# Fitting a minibinder to a helix-turn-helix regulator

The surface in question combined a small hydrophobic patch of valine and leucine, a polar loop carrying an asparagine and an aspartate, and several charged side chains nearby. It belonged to a helix-turn-helix transcriptional regulator from Oscillospiraceae, and the starting design that covered it was a helical minibinder of 92 residues.

Target sequence: MGTKTIGVVIKRFREKQRLSQEVLSGLANIDRSHLSKIELGLRSPTVNVLYKIADALNIKASDILIEAEKEECEEECLDKSAHKNRS

Starting binder: SNAAEEIARMLKKLRNKLKKTIKQPDIDPISLKKLKQLIKQQEKLSKKIKKLKKDPKIRKKAKEYKKSLQRLQRAVKVVVKEVKAYQAALQQ

All structures and effects here came from a prediction model, and real binding may differ. At each step, a script made substitutions in the template, meaning the best design so far, and the variant was compared with it.

At the start, the binder's helix 2 lay against target R18, L19, L27, D55 and A56. Its helix 3 covered target E22 and V23 and the loop from N29 to D31.

## Step 1: L72Q/R74Y

With L72Q/R74Y, computed binding went down sharply. In the template, binder L72 grazed target G26, and binder R74 rested on target E22. The variant could not be placed reliably. Losing a positive charge beside the glutamate may have hurt, as may putting a polar glutamine in place of leucine.

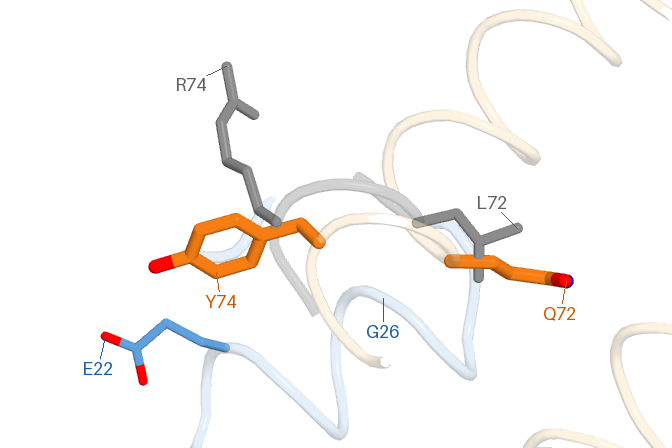
Binder R74Y and L72Q near target E22 and G26, with old side chains in gray, new ones in orange and target residues in blue. Dashes in these pictures mark polar contacts in a single prediction; only those that persist from model to model count as bonds in the text.

## Step 2: P25R/S31A

The P25R/S31A variant was expected to be a stronger binder and became the template. Neither binder position held a steady contact before or after, so the interface offered no explanation. Alanine generally suits a helix better than serine, which might have steadied helix 2.

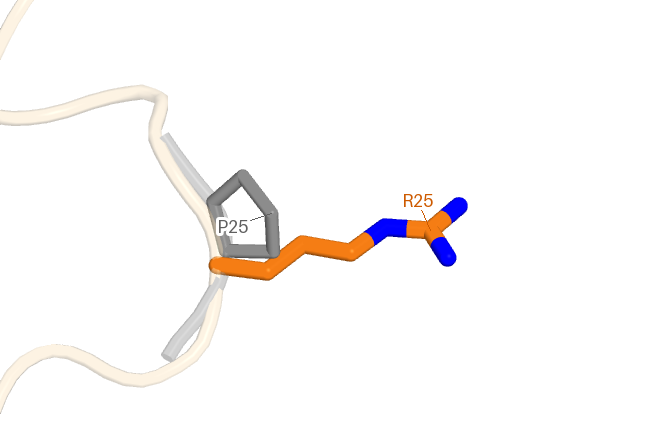
Binder P25R, with no target residue near enough to draw.

## Step 3: I30N/Q37K

After I30N/Q37K, computed binding went down. Binder I30 had leaned on target R18, which the asparagine only brushed. Binder K37 kept the glutamine's contact with target L27, but traded a hydrogen bond to the backbone of target A56 for one to Q17. Either the looser packing or that exchange could have been responsible.

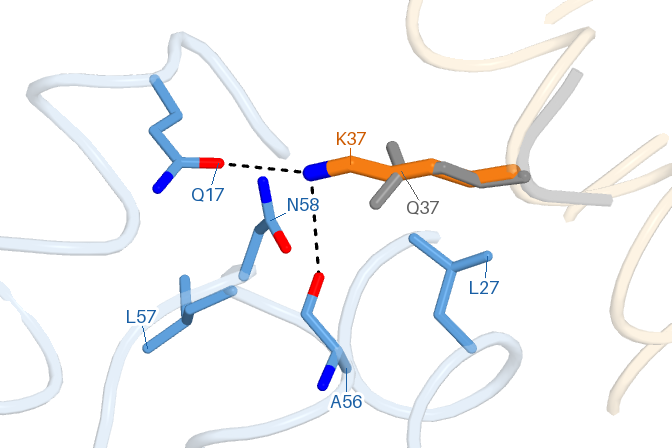
Binder Q37K with target Q17, L27, A56, L57 and N58.

## Step 4: R71Y/A75H

R71Y/A75H was expected to make a much weaker binder. Binder R71 had hydrogen-bonded to the backbone and side chain of target N29, lain against target N29 and I30, and formed a salt bridge with target D31. The small binder A75 just reached target E22, V23 and G26. No dependable pose emerged, plausibly because tyrosine lacks arginine's charge and histidine needs more room than alanine.

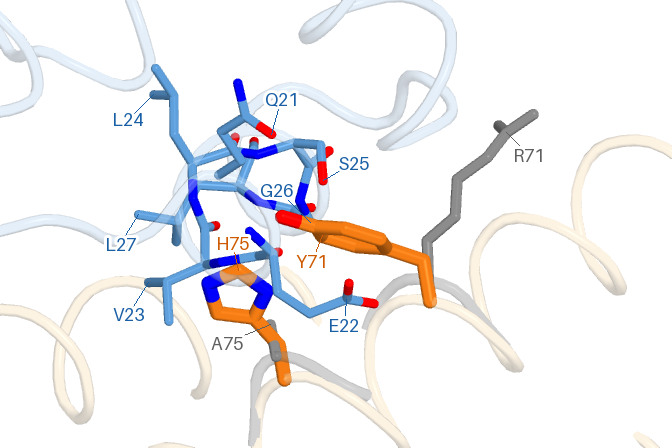
Binder R71Y and A75H, overlaid on the template's pose, beside target Q21 through L27.

## Step 5: I30L/R71L

Computed binding fell with I30L/R71L. Binder L30 met target R18 as the isoleucine had. Binder L71 still lay against target N29 and I30, but lost the arginine's hydrogen bonds and salt bridge, the likelier source of the decline. Binder K67 took over the pairing with target D31, perhaps softening the loss.

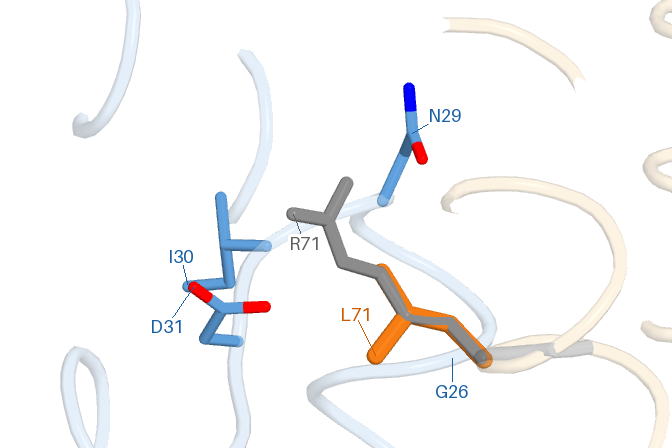
Binder R71L with target G26, N29, I30 and D31.

## Step 6: R71K/R74Q

R71K/R74Q sent computed binding far down. In the template, binder R71 held the target's N29 to D31 loop, and binder R74 formed a salt bridge with target E22. The variant had no trustworthy pose. Lysine keeps the charge but lacks arginine's broad hydrogen-bonding group, and glutamine cannot form a salt bridge, so both sites may have suffered.

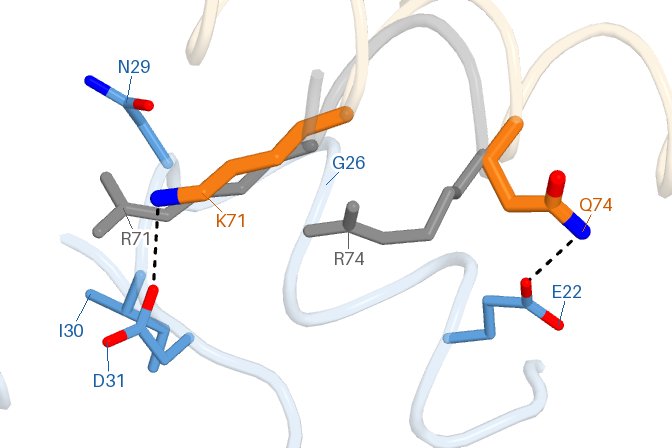
Binder R71K and R74Q with target E22, G26, N29, I30 and D31.

## Step 7: K34M/S68L

The design carrying K34M/S68L was expected to be a far weaker binder. Binder K34 had hydrogen-bonded to the backbone of target R18 while touching target L19, and binder S68 had hydrogen-bonded to target N29. Nonpolar side chains cannot replace those bonds, which may be why the model found no convincing arrangement.

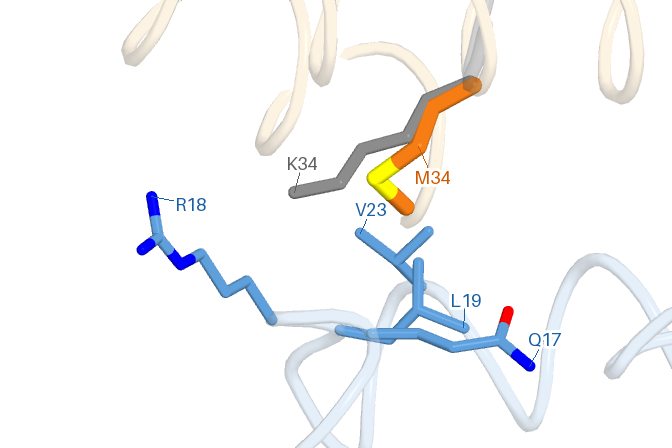
Binder K34M, overlaid on the template's pose, near target Q17, R18, L19 and V23.

## Step 8: L45I/E64K

With L45I/E64K, computed binding went up sharply, and both substitutions were carried forward. Neither binder position touched the target steadily in either design, leaving the gain unexplained by contacts. Isoleucine might have adjusted the binder's own packing, or a more positive helix 3 might have suited target E22 and D31 from a distance.

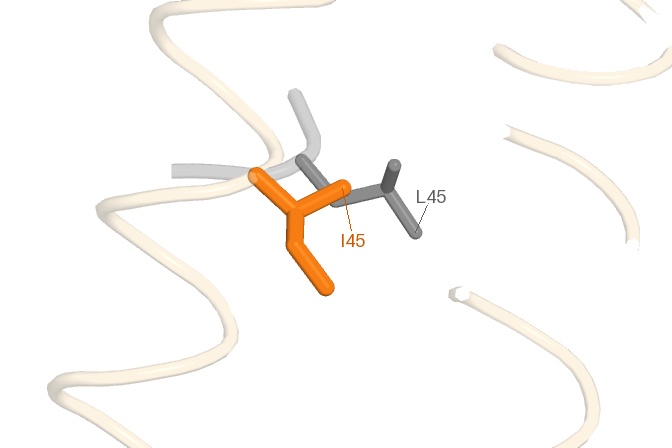
Binder L45I, with no target residue within drawing range.

## Step 9: R74H/A75Y

Computed binding dropped steeply after R74H/A75Y. Binder R74 had paired with target E22, and binder A75 had sat against target V23. The variant's position was too uncertain to read contacts from. A shorter, mostly neutral histidine would probably lose the salt bridge, and tyrosine may have crowded the target helix.

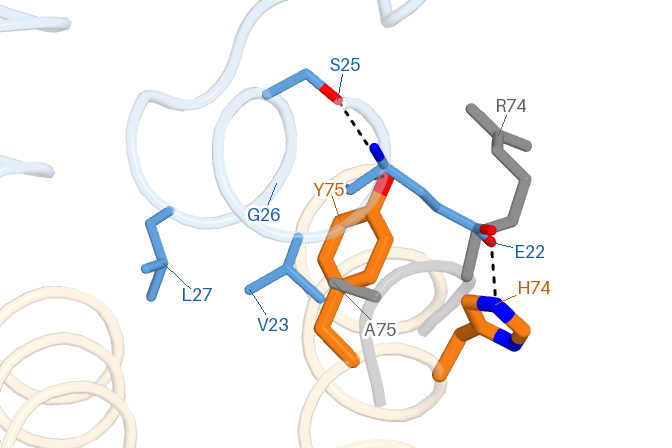
Binder A75Y and R74H with target E22, V23, S25, G26 and L27.

## Step 10: K44A/R71W

K44A/R71W was expected to give a much weaker binder. It removed the charges behind the salt bridges from binder K44 to target D55 and from binder R71 to target D31, and no reliable pose remained. Bulky tryptophan seemed a poor match for the polar loop, though its effect could not be separated from the alanine's.

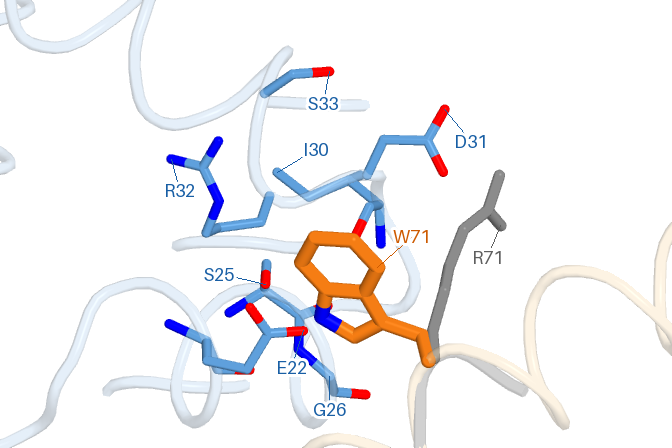
Binder R71W, overlaid on the template's pose, near target residues including G26, I30 and D31.

## Step 11: K34R/Q41N

Following K34R/Q41N, computed binding went down a long way. Binder K34 had engaged target R18 and L19, and binder Q41 had rested on target L27. Although both substitutions were conservative, the model could no longer settle on a pose. Size and reach may have mattered here, since arginine is larger than lysine and asparagine shorter than glutamine.

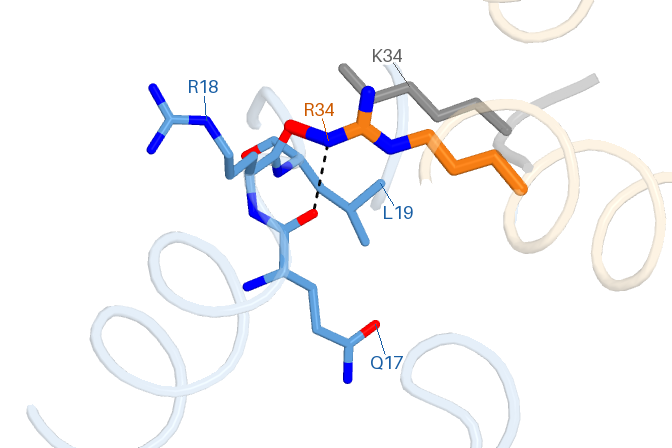
Binder K34R with target Q17, R18 and L19.

## Step 12: K13T/I27T

K13T/I27T raised computed binding, making this variant the template. Neither binder position made a steady contact before or after, yet the binder shifted on the target. Binder R15, in helix 1, now lay against target L27 and hydrogen-bonded to the backbone of target G26 and L27. Meanwhile, binder I30 and K34 let go of the target's R18 and L19 region.

In this pose, binder L18, K19 and I22 also met target L27. The gain may have come from engaging helix 1, though how the threonines encouraged that was unclear.

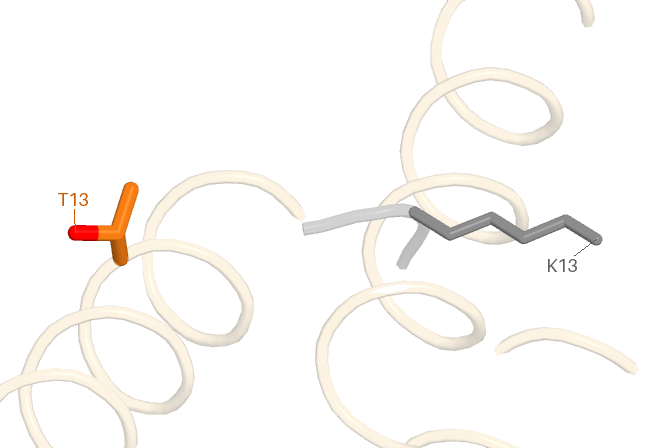
Binder K13T, with the earlier binder overlaid on the variant's pose and no target residue close enough to draw.

## Step 13: R15V/D26Q

The R15V/D26Q variant was expected to be a far weaker binder. Binder R15 had held the backbone of target G26 and L27, and binder D26 had formed a salt bridge with target R18. Neither replacement kept a steady contact. Binder L18 also left target L27 and binder K19 left target D55, while binder I30 and K34 regained their earlier contacts. One or both replaced residues therefore seemed to secure the helix 1 pose.

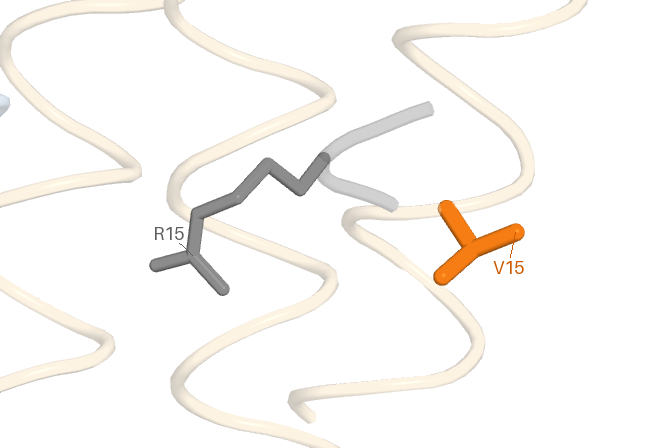
Binder R15V, with the earlier binder overlaid on the variant's pose and no target residue in range.

## Step 14: R25F/S68H

R25F/S68H left computed binding about level, and the template stayed. Binder R25 had hydrogen-bonded to the backbone of target Q17 and R18, but also sat near R18's like charge. Phenylalanine gave up bonds and repulsion together, which may have balanced out. Binder H68 rested on target N29 in place of serine's hydrogen bond. Elsewhere, binder R15 released target G26 and N29 and replaced binder K19 in the salt bridge with target D55.

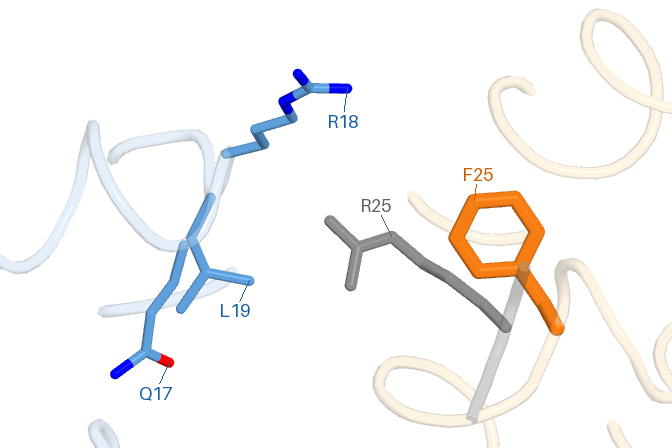
Binder R25F with target Q17, R18 and L19.

## Step 15: R71V/A75F

With R71V/A75F, computed binding plunged. Valine could not supply binder R71's polar bonds to target N29 and D31, and phenylalanine put a large ring where binder A75 had skimmed target E22, V23 and G26. As with the earlier large residues at position 75, no credible pose was found, suggesting a lack of space.

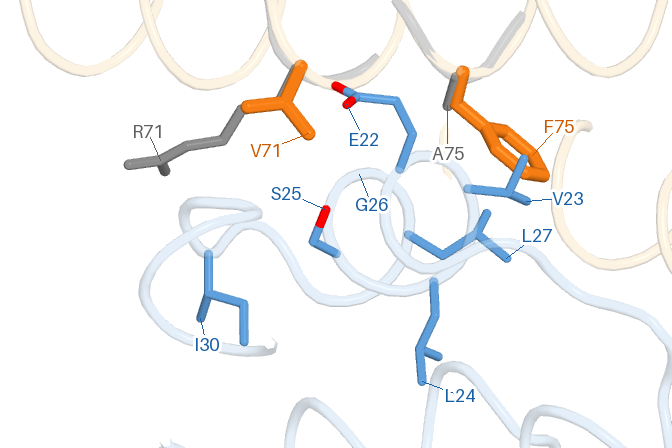
Binder R71V and A75F, overlaid on the template's pose, beside target E22 through L27 and I30.

## Step 16: K19E/K67G

K19E/K67G was expected to yield a weaker binder. Binder K19 had touched target L27, formed a salt bridge with target D55, and hydrogen-bonded to that residue's backbone and to target N58. Glutamate kept none of this, and glycine lost binder K67's faint contact with target D31. The pose shifted, detaching binder R15 and restoring the binder's I30 and K34 contacts. Target D55 may have repelled the glutamate, or glycine may have loosened helix 3.

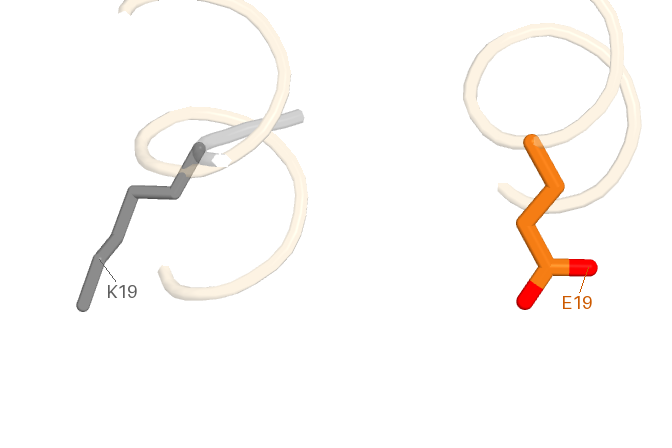
Binder K19E, with the earlier binder overlaid on the variant's pose and no target residue near enough to show.

## Step 17: K19A/K67M

Computed binding was essentially unchanged by K19A/K67M, which was not carried forward. Binder A19 only grazed target L27, and binder M67 had no lasting contact. Binder K19's polar bonds thus looked dispensable, suggesting that the previous decline owed more to the glutamate or glycine introduced than to the lysines removed.

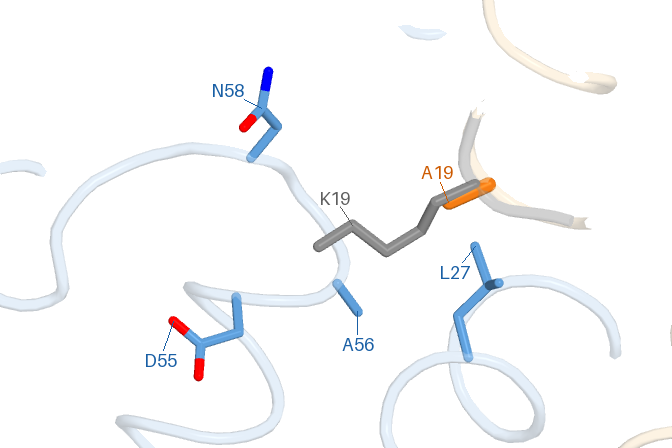
Binder K19A with target L27, D55, A56 and N58.

## Step 18: K19Q/R71V

K19Q/R71V brought computed binding down heavily. Binder Q19 made no steady contact, and binder V71 merely brushed target S25, G26, I30 and D31. Again binder R15 disengaged while binder I30 and K34 returned. Since position 19 had tolerated alanine, losing R71 was the likelier cause, although glutamine could have contributed.

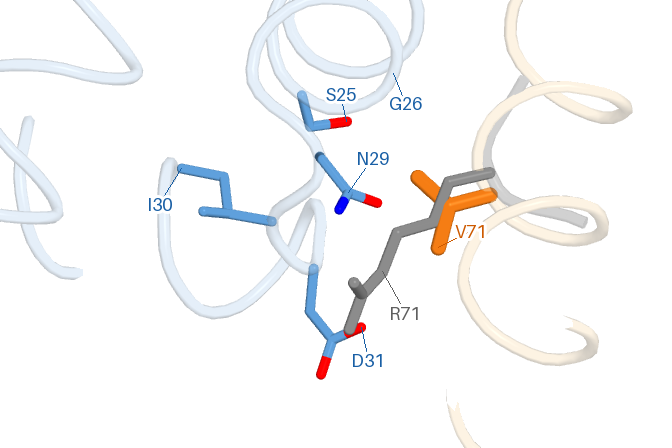
Binder R71V with target S25, G26, N29, I30 and D31.

## Step 19: L18P/K67R

The L18P/K67R design was expected to be a much weaker binder. Proline lost binder L18's contact with target L27, while binder R67 gained a salt bridge with target D31. The binder moved, withdrawing its R15 and bringing its Q37 and Q41 to the target's R18 and L19 region. Proline tends to break helices, and damage to helix 1 probably outweighed the added salt bridge.

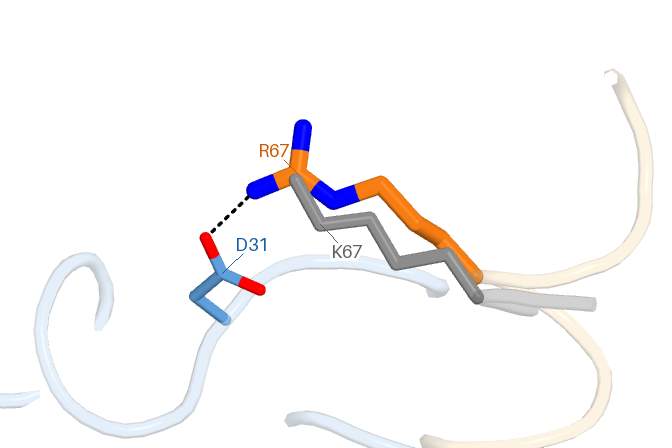
Binder K67R with target D31.

## What this target wants from a binder

The best design came from step 12 and carried K13T/P25R/I27T/S31A/L45I/E64K. It was expected to be a far stronger binder than the starting design, and its interface was predicted with confidence.

Final binder: SNAAEEIARMLKTLRNKLKKTIKQRDTDPIALKKLKQLIKQQEKISKKIKKLKKDPKIRKKAKKYKKSLQRLQRAVKVVVKEVKAYQAALQQ

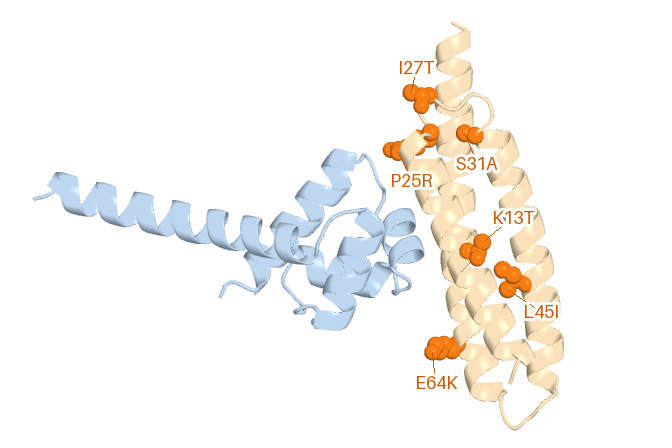
The whole final complex, with the target in pale blue, the binder in pale orange and side chains that differ from the start as orange spheres.

On binder helix 3, the predictions favored arginine at 71, whose reach, hydrogen bonds and charge matched the target's N29 to D31 loop. They also favored arginine at 74 opposite target E22 and a small residue at 75. Every variant that altered one of these positions fared worse, though always with a second substitution present. Binder V78 and V79 covered target V23 and were never varied.

On helix 1, the favored pose set binder R15 against the backbone of target G26 and L27, with hydrophobic binder L18 and I22 on L27's side chain. In the following loop, acidic binder D26 paired with target R18. Binder positions 19, 25 and 68 were more forgiving, accepting alanine, phenylalanine and histidine respectively.

The predictions argued against large rings at binder position 75, replacing the arginines at 15, 71 and 74, proline within helix 1, and possibly a negative charge facing target D55. Every computed gain came from positions with no steady target contact at the time, so the favored approach was to keep the contacting side chains and vary the scaffold that presented them.